# Fitting a helical minibinder to a HEPN domain

Our target is a HEPN domain-containing protein from Pseudomonadota, possibly just one domain of it: MADLEHASSLLRMAHKDFNALVGMQGNSLFVDEIFGFHVQQAVEKALKAWLCICGGDGYPMTHELARLFTLLENQGEEVEPFWSLVQYTMFAVQARYEEGVADMDEPIDRAAEIRNVLTLLTCVEKLMVSKPLA

We start from this 91-residue minibinder: SEEDEELDAEVLRRLLEMTRRTRKGIRYVEEHRGEFSEEKYERLRRILFQSEKYIEIIKEVYEEGAKFKHLFALLDMLKRTLERFERVLNA

Structure prediction before any mutation:
């Protein structure tokens, strides 16, 4: 049975991370390492909320986005539009070093990732409100 | 299927190759630590740490039945990480 109360809590926390992304979008004083960290946090919470909505055994205690995506796919969920966000897993580790340096090939396209995270959150929220009572 | 067996072998072959490259890079950086500024050494270590994390992730999702297209995408991310290591090392 779905755990909609826990999913709702995760989504509220994910929205806090999303709001931080919006606040950083036009301000270059916020380095990409911090932006990317909050992308990772929002995505992780959204995927965990998604797993809660699916029911079953819940989700593992992991920060690895690829595992969460794989678990969702194994349950038949359509995650392909969001899968590229897996790249943000590394930013959760970088945030602990306080050096503010993530080794990246290119600068983050902040507008695109804000749009991508919002699309993911909206998708999970639609799933939650459309879930029938068993 | 025969195609799935070929893809599976390719995933494992690429993972083994990049694991070997990562281990070689770790040994090289530590054996030559005195040749790097503190800043360059720490950056090389961070990139190699990312490489190790990708290897760990690929192994875990491989065992969990991840789709081949996603395994190859992760292998490409690992490859790009090792290419960045080489660029920083040789800069």
């Amino acid at each position: 049975m779905a755990d909609l109360e826990h999913a709702s809590s995760l989504l509220r926390m994910a929205h806090k991370d999303f709001n931080a992304l919006v606040g950083m979008q036009g301000n270059s004083l916020f380095v990409d390492e911090i932006f990317g960290f909050h992308v990772q946090q929002a995505v992780e919470k959204a995927l965990k909320a998604w797993l809660c909505i699916c029911g079953g055994d819940g989700y593992p205690m992991t920060h690895e986005l690829a595992r969460l995506f794989t678990l969702l796919e194994n349950q038949g969920e359509e995650v392909e539009p969001f899968w590229s966000l897996v790249q943000y897993t590394m930013f959760a580790v970088q945030a602990r070093y306080e050096e503010g340096v993530a080794d990246m090939d290119e600068p983050i396209d902040r507008a695109a990732e804000i749009r991508n995270v919002l699309t993911l959150l909206t998708c999970v929220e639609k799933l939650m409100v459309s879930k029938p009572l068993a | 299927s025969e195609e799935d067996e070929e893809l599976d072998a390719e995933v494992l072959r690429r993972l083994l190759e990049m694991t070997r490259r990562t281990r070689k890079g770790i040994r090289y950086v530590e054996e030559h630590r005195g040749e790097f500024s503190e800043e360059k050494y720490e950056r090389l270590r961070r990139i190699l740490f990312q490489s190790e994390k990708y290897i760990e992730i690929i192994k875990e999702v491989y065992e969990e039945g991840a789709k081949f297209k996603h395994l190859f995408a992760l292998l490409d991310m690992l490859k790009r990480t090792l290419e960045r290591f080489e660029r920083v090392l040789n800069a």

The site on the target runs from a charged patch at Glu64 and Arg67, past the acidic Glu73 and Glu80, across the hydrophobic Trp83, Val86, Met90 and Val93, to an acidic stretch around Asp103. The binder covers it with its second and third helices and the loop between them.

All the structures and binding effects here are computed, and none is measured. At each step, a script makes substitutions in the best design so far, which we call the working design.

## The second helix and the start of the third

Our first step sets Y54E/K69R against the starting design, and predicted binding is weaker. The binder's Tyr54 rests on target Met90, whereas glutamate finds no lasting partner. Arginine at 69 keeps the lysine's salt bridge to target Glu80 and adds one to Glu73, but binder Lys53 loses its bridge to target Glu64. Removing a ring from Met90 may be the cost, though we cannot separate the two substitutions. We keep neither.

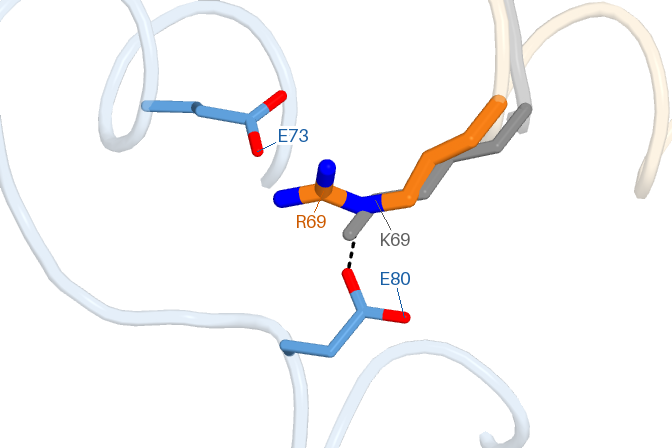
K69R beside target Glu73 and Glu80, with the old side chain gray, the new one orange and the target's residues blue. These views use one predicted model apiece and draw its polar contacts as dashes; the text goes by what most predictions agree on, which may be fewer bonds.

With R46F/I47L, the binder is predicted to hold the target more tightly. Position 46 trades a salt bridge with target Asp103 for packing against Gln94 and Tyr97, while Leu47 only grazes Asp103, where isoleucine sits closer. These contacts do not tell us which substitution matters. Both enter the working design.

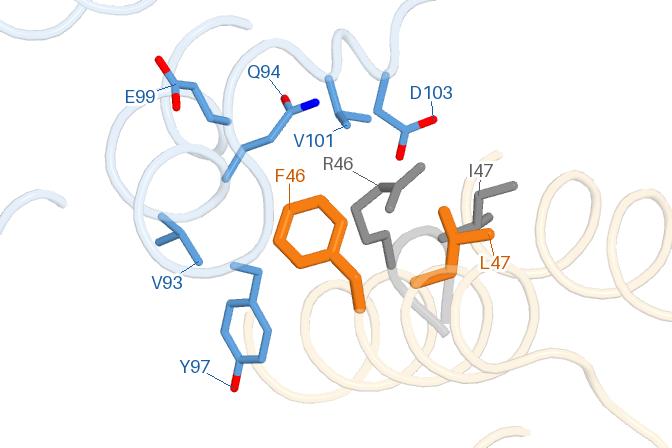
R46F/I47L among target Gln94, Tyr97, Val101 and Asp103.

## Around the target's Trp83

Next comes A73D, and against the working design the prediction is better. The binder's Ala73 simply lies against target Trp83. Aspartate preserves that contact and adds a hydrogen bond, and binder Lys69 now settles against target Glu80. Tryptophan's ring NH is a donor, so a short acceptor beside it plausibly explains the gain. We carry Asp73 forward.

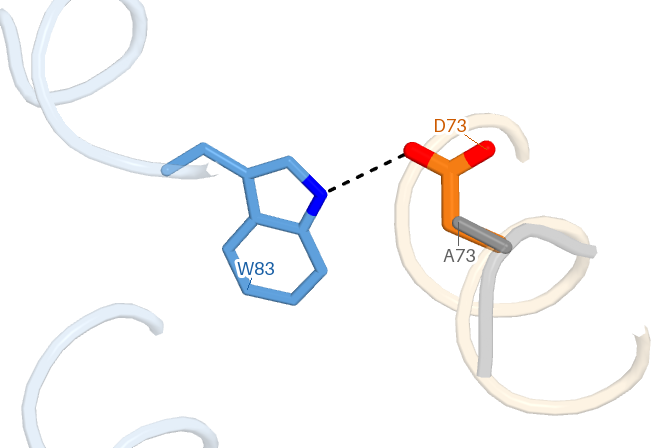
A73D next to target Trp83.

Relative to this working design, K67T/D73E is predicted to bind more weakly. The binder's Lys67 forms salt bridges with target Glu73 and Glu80, and the short, neutral threonine loses both. Glutamate at binder position 73 still hydrogen-bonds to Trp83, but brings its negative charge near target Glu80. Either substitution could spoil the match to this acidic patch, and we drop both.

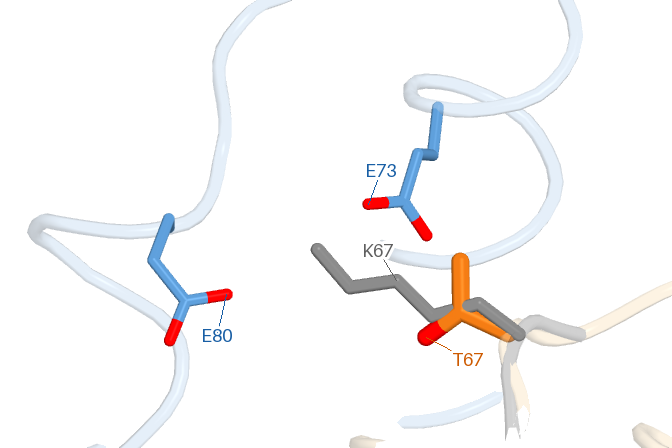
K67T facing target Glu73 and Glu80.

The computed affinity of V61F/L74W/M77V falls far below that of the working design. Beforehand, binder Val61 meets target Ala66 and Arg67, Leu74 meets Ala66 and Trp83, and Met77 meets Val86 and Gln87. The variant cannot be placed reliably, so we have no new contacts to read. Two bulky rings and a shortened side chain may disrupt a close fit. We leave all three out.

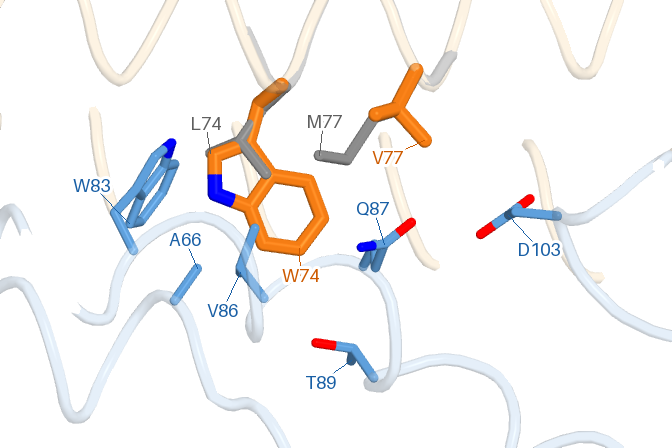
L74W/M77V, laid onto the earlier design's pose, near target Ala66, Trp83, Val86 and Gln87.

## Along the second helix, from target Glu64 to Asp103

For the E56R variant, modelled binding stays about the same. Neither glutamate nor arginine at binder position 56 makes a persistent contact in this comparison, which may be why even a charge reversal matters so little. The working design keeps Glu56.

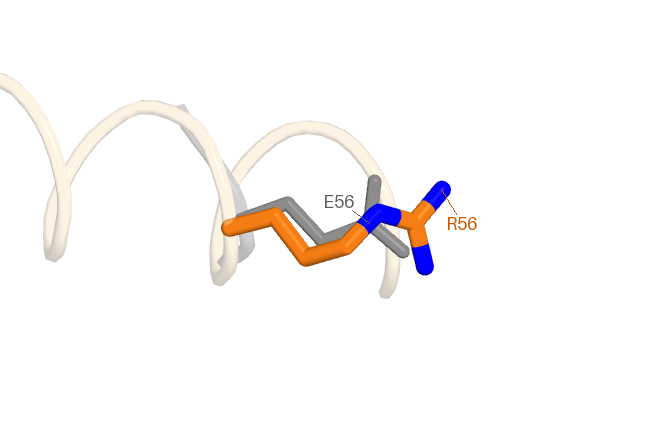
E56R, with no target residue near enough to be drawn.

Set F46R/I57S against the working design, and predicted binding is roughly equivalent. Binder Arg46 gives up the ring's contacts with target Gln94, Tyr97, Gly100 and Val101 for a salt bridge to Asp103. Ser57 hydrogen-bonds to target Glu64, where isoleucine only leans on it. Polar contacts may be making up for lost packing, but with no gain we keep neither.

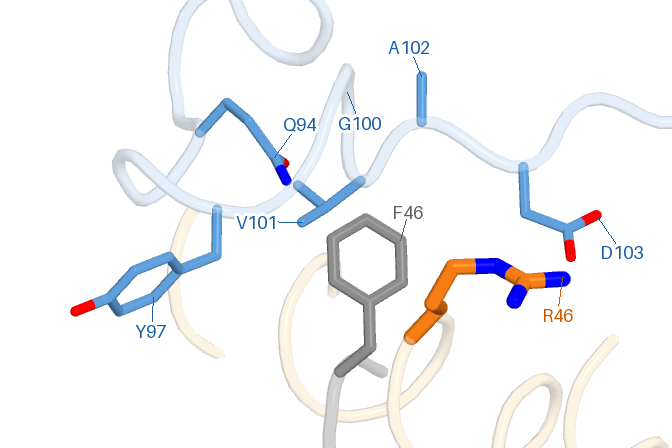
F46R with target Gln94, Tyr97, Val101 and Asp103.

With I57S/E60H, the binder is expected to engage the target much as before. Histidine removes the binder's Glu60 from beside the like-charged target Glu64, hydrogen-bonds to that residue and lies against target Arg67. Ser57 bonds to the same glutamate. This looks like better chemistry, so the contacts do not explain the flat result. The working design stands.

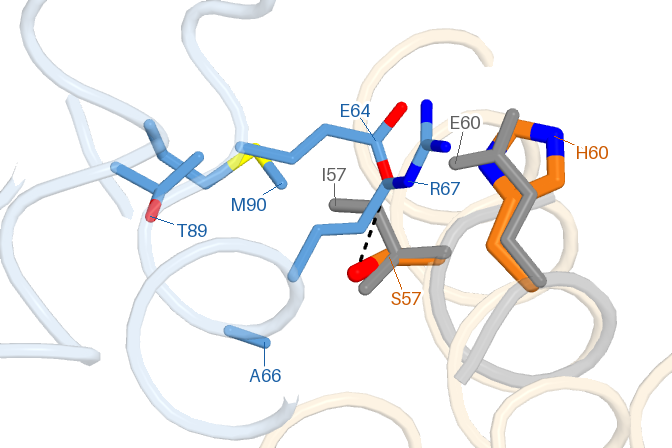
I57S/E60H near target Glu64, Ala66, Arg67 and Met90.

The next step is F46R/F49S/E60H, and the prediction is about level with the working design. The binder's Phe49 covers target Val93 and Tyr97, whereas serine just brushes Gln94. Arg46 hydrogen-bonds to the backbone of target Val101, and His60 again engages target Glu64 and Arg67. Either the two phenyl rings add little, or the new contacts offset their loss. Nothing is carried forward.

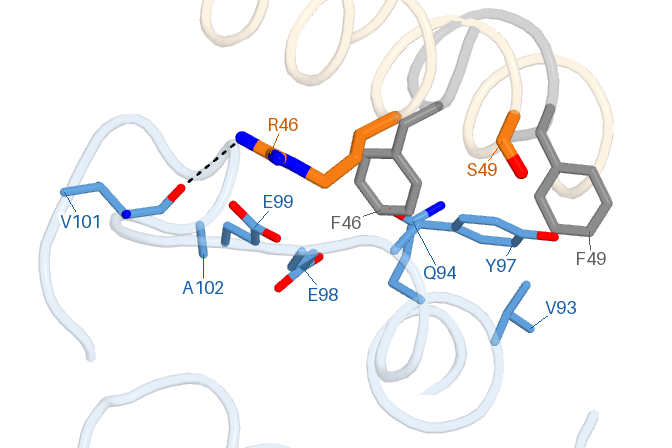
F46R/F49S beside target Val93, Gln94, Tyr97 and Val101.

## Beside the target's Arg67

Relative to the working design, E64H/G65L/H70G is predicted to bind far more weakly. The binder's own Glu64 normally forms a salt bridge with target Arg67 and a backbone hydrogen bond to Asn74, which Gly65 also skims. Binder His70 bonds to target Glu80 and rests on Trp83. The variant yields no trustworthy bound structure. Lost contacts, a strained turn or a helix loosened by glycine could each contribute, and we discard the set.

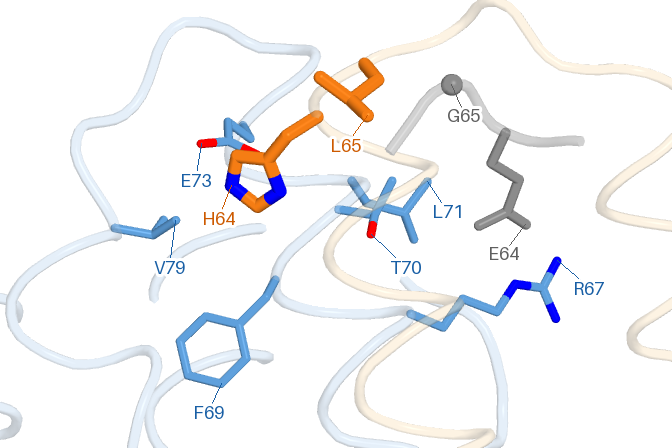
E64H/G65L, laid onto the earlier design's pose, near target Arg67, Thr70 and Glu73.

The computed affinity of E60H alone is on par with the working design. Histidine again replaces a repulsion with a hydrogen bond to target Glu64 and touches Arg67. Elsewhere, binder Met77 and Arg84 lose their packing against target Gln87 and Asp103, respectively, which might cancel a local benefit. We do not take it at this step.

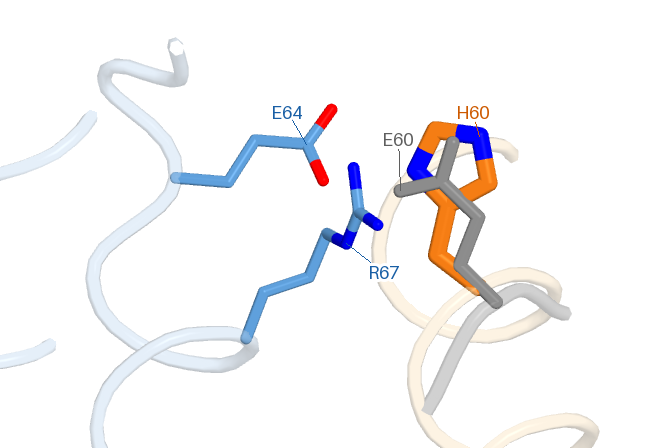
E60H with target Glu64 and Arg67.

## The target's surface from Met90 to Asp103

For F46R on its own, predicted binding persists essentially unchanged. The ring's packing against target Gln94, Tyr97, Gly100 and Val101 gives way to glancing contacts along Glu99 to Val101. So Phe46 seems dispensable. That hints at a role for Leu47 in the earlier R46F/I47L gain, although its slight contact offers no explanation. Phe46 stays in the working design.

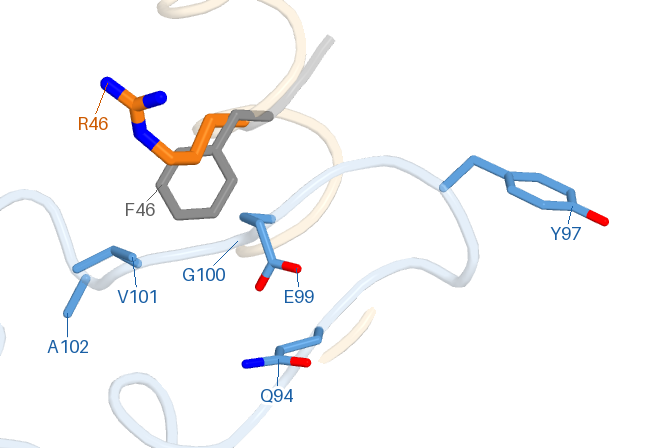
F46R near target Gln94, Tyr97, Glu99, Gly100 and Val101.

E39D/F46L versus the working design gives equivalent predicted binding. Shortening the binder's Glu39 withdraws a negative charge from target Glu99, while leucine retains only the Val101 contact at position 46. The effects may be small, or may offset each other. We adopt neither.

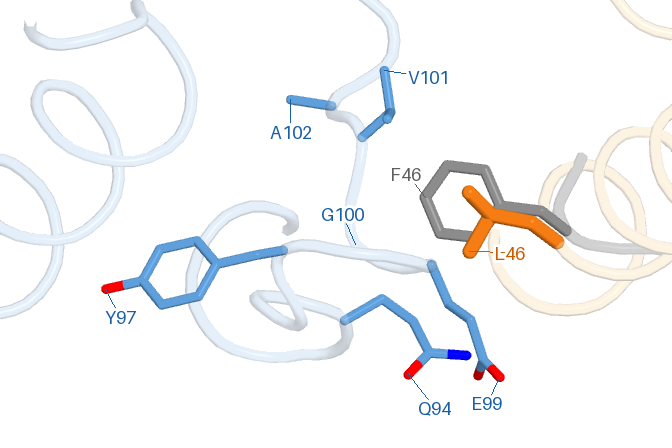
F46L beside target Gln94, Tyr97 and Val101.

With F46M, the binder is expected to hold on much as before. Methionine loses the ring's packing and scarcely reaches target Glu98. Aromatic, aliphatic and charged side chains all fare alike here, suggesting that position 46 bears little of the load. The working design is unchanged.

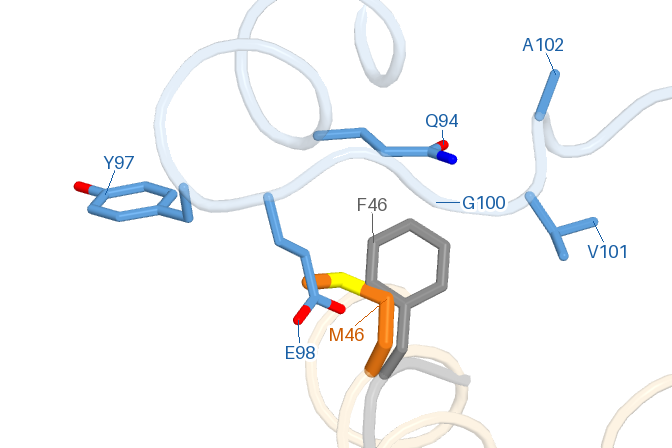
F46M near target Gln94, Tyr97, Glu98 and Val101.

Now we take F46R/Q50Y/E60H, and against the working design the prediction is better. Binder Arg46 hydrogen-bonds to the backbone of target Glu99, His60 engages target Glu64 and Arg67, and Tyr50 takes over glutamine's place against Met90. An aromatic ring offers methionine a broad, polarizable face, which may improve the fit. Since F46R and E60H each look neutral alone, Tyr50 is a tempting explanation, but it is never tested by itself. The gain belongs to the trio, and all three enter the working design.

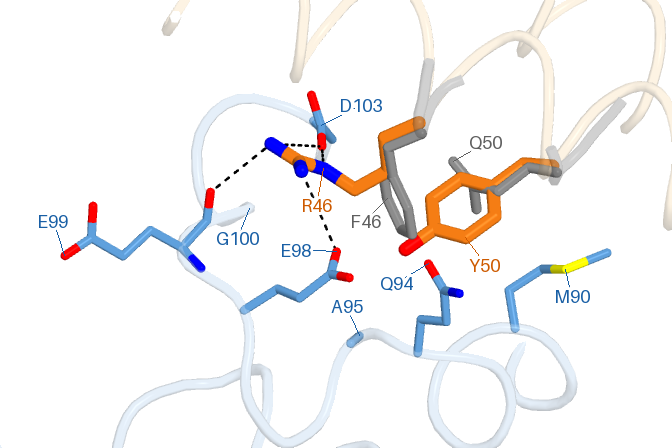
F46R/Q50Y among target Met90, Gln94, Glu99 and Asp103.

Relative to that working design, L47I/F49E/Y50D is predicted to bind less well. Binder Ile47 makes no lasting contact, Glu49 loses the phenylalanine's hold on target Val93, and Arg46 lets go of the Glu99 backbone. Asp50 still touches target Met90, but with a small charged group in place of a ring. Carboxylates plausibly suit this hydrophobic surface poorly, though we cannot apportion the loss. We keep none of them.

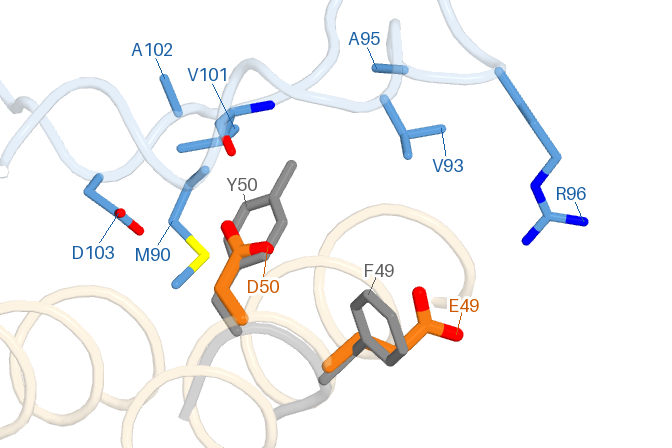
F49E/Y50D facing target Met90, Val93 and Asp103.

## The whole interface

The best design overall carries I47L/Q50Y/E60H/A73D, with position 46 back at arginine, and is predicted to bind far better than the start.

Here is its sequence: SEEDEELDAEVLRRLLEMTRRTRKGIRYVEEHRGEFSEEKYERLRRLLFYSEKYIEIIKHVYEEGAKFKHLFDLLDMLKRTLERFERVLNA

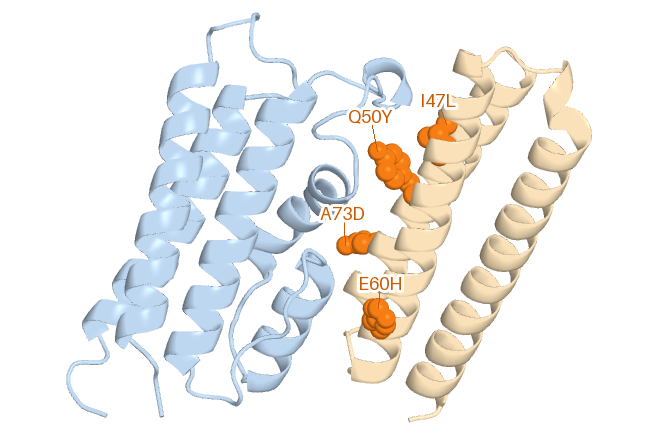
The final complex, with the target pale blue, the binder pale orange and the side chains that differ from the start as orange spheres.

So what does this target want? The predictions favor a hydrophobic center, with binder Tyr50 and Tyr54 against target Met90, Phe49 on Val93, and Val61, Leu74 and Met77 across Ala66, Trp83 and Val86. That evidence comes from grouped substitutions. The clearest single lesson is a short hydrogen-bond acceptor, binder Asp73, beside target Trp83.

Around that center, the favored designs keep complementary polar groups. Binder Lys67, Lys69 and His70 face target Glu73 and Glu80, binder Glu64 pairs with target Arg67, and binder Arg43 and Arg84 meet target Asp103 and Asp105. Binder positions 46, 56, 57 and 60 appear tolerant, and an extra hydrogen bond there need not help.

Finally, the predictions argue against combinations that put acids on the Met90 and Val93 surface, take positive charge from beside target Glu80, reshape the aliphatic center with bulky rings, or rebuild the turn between the two binding helices.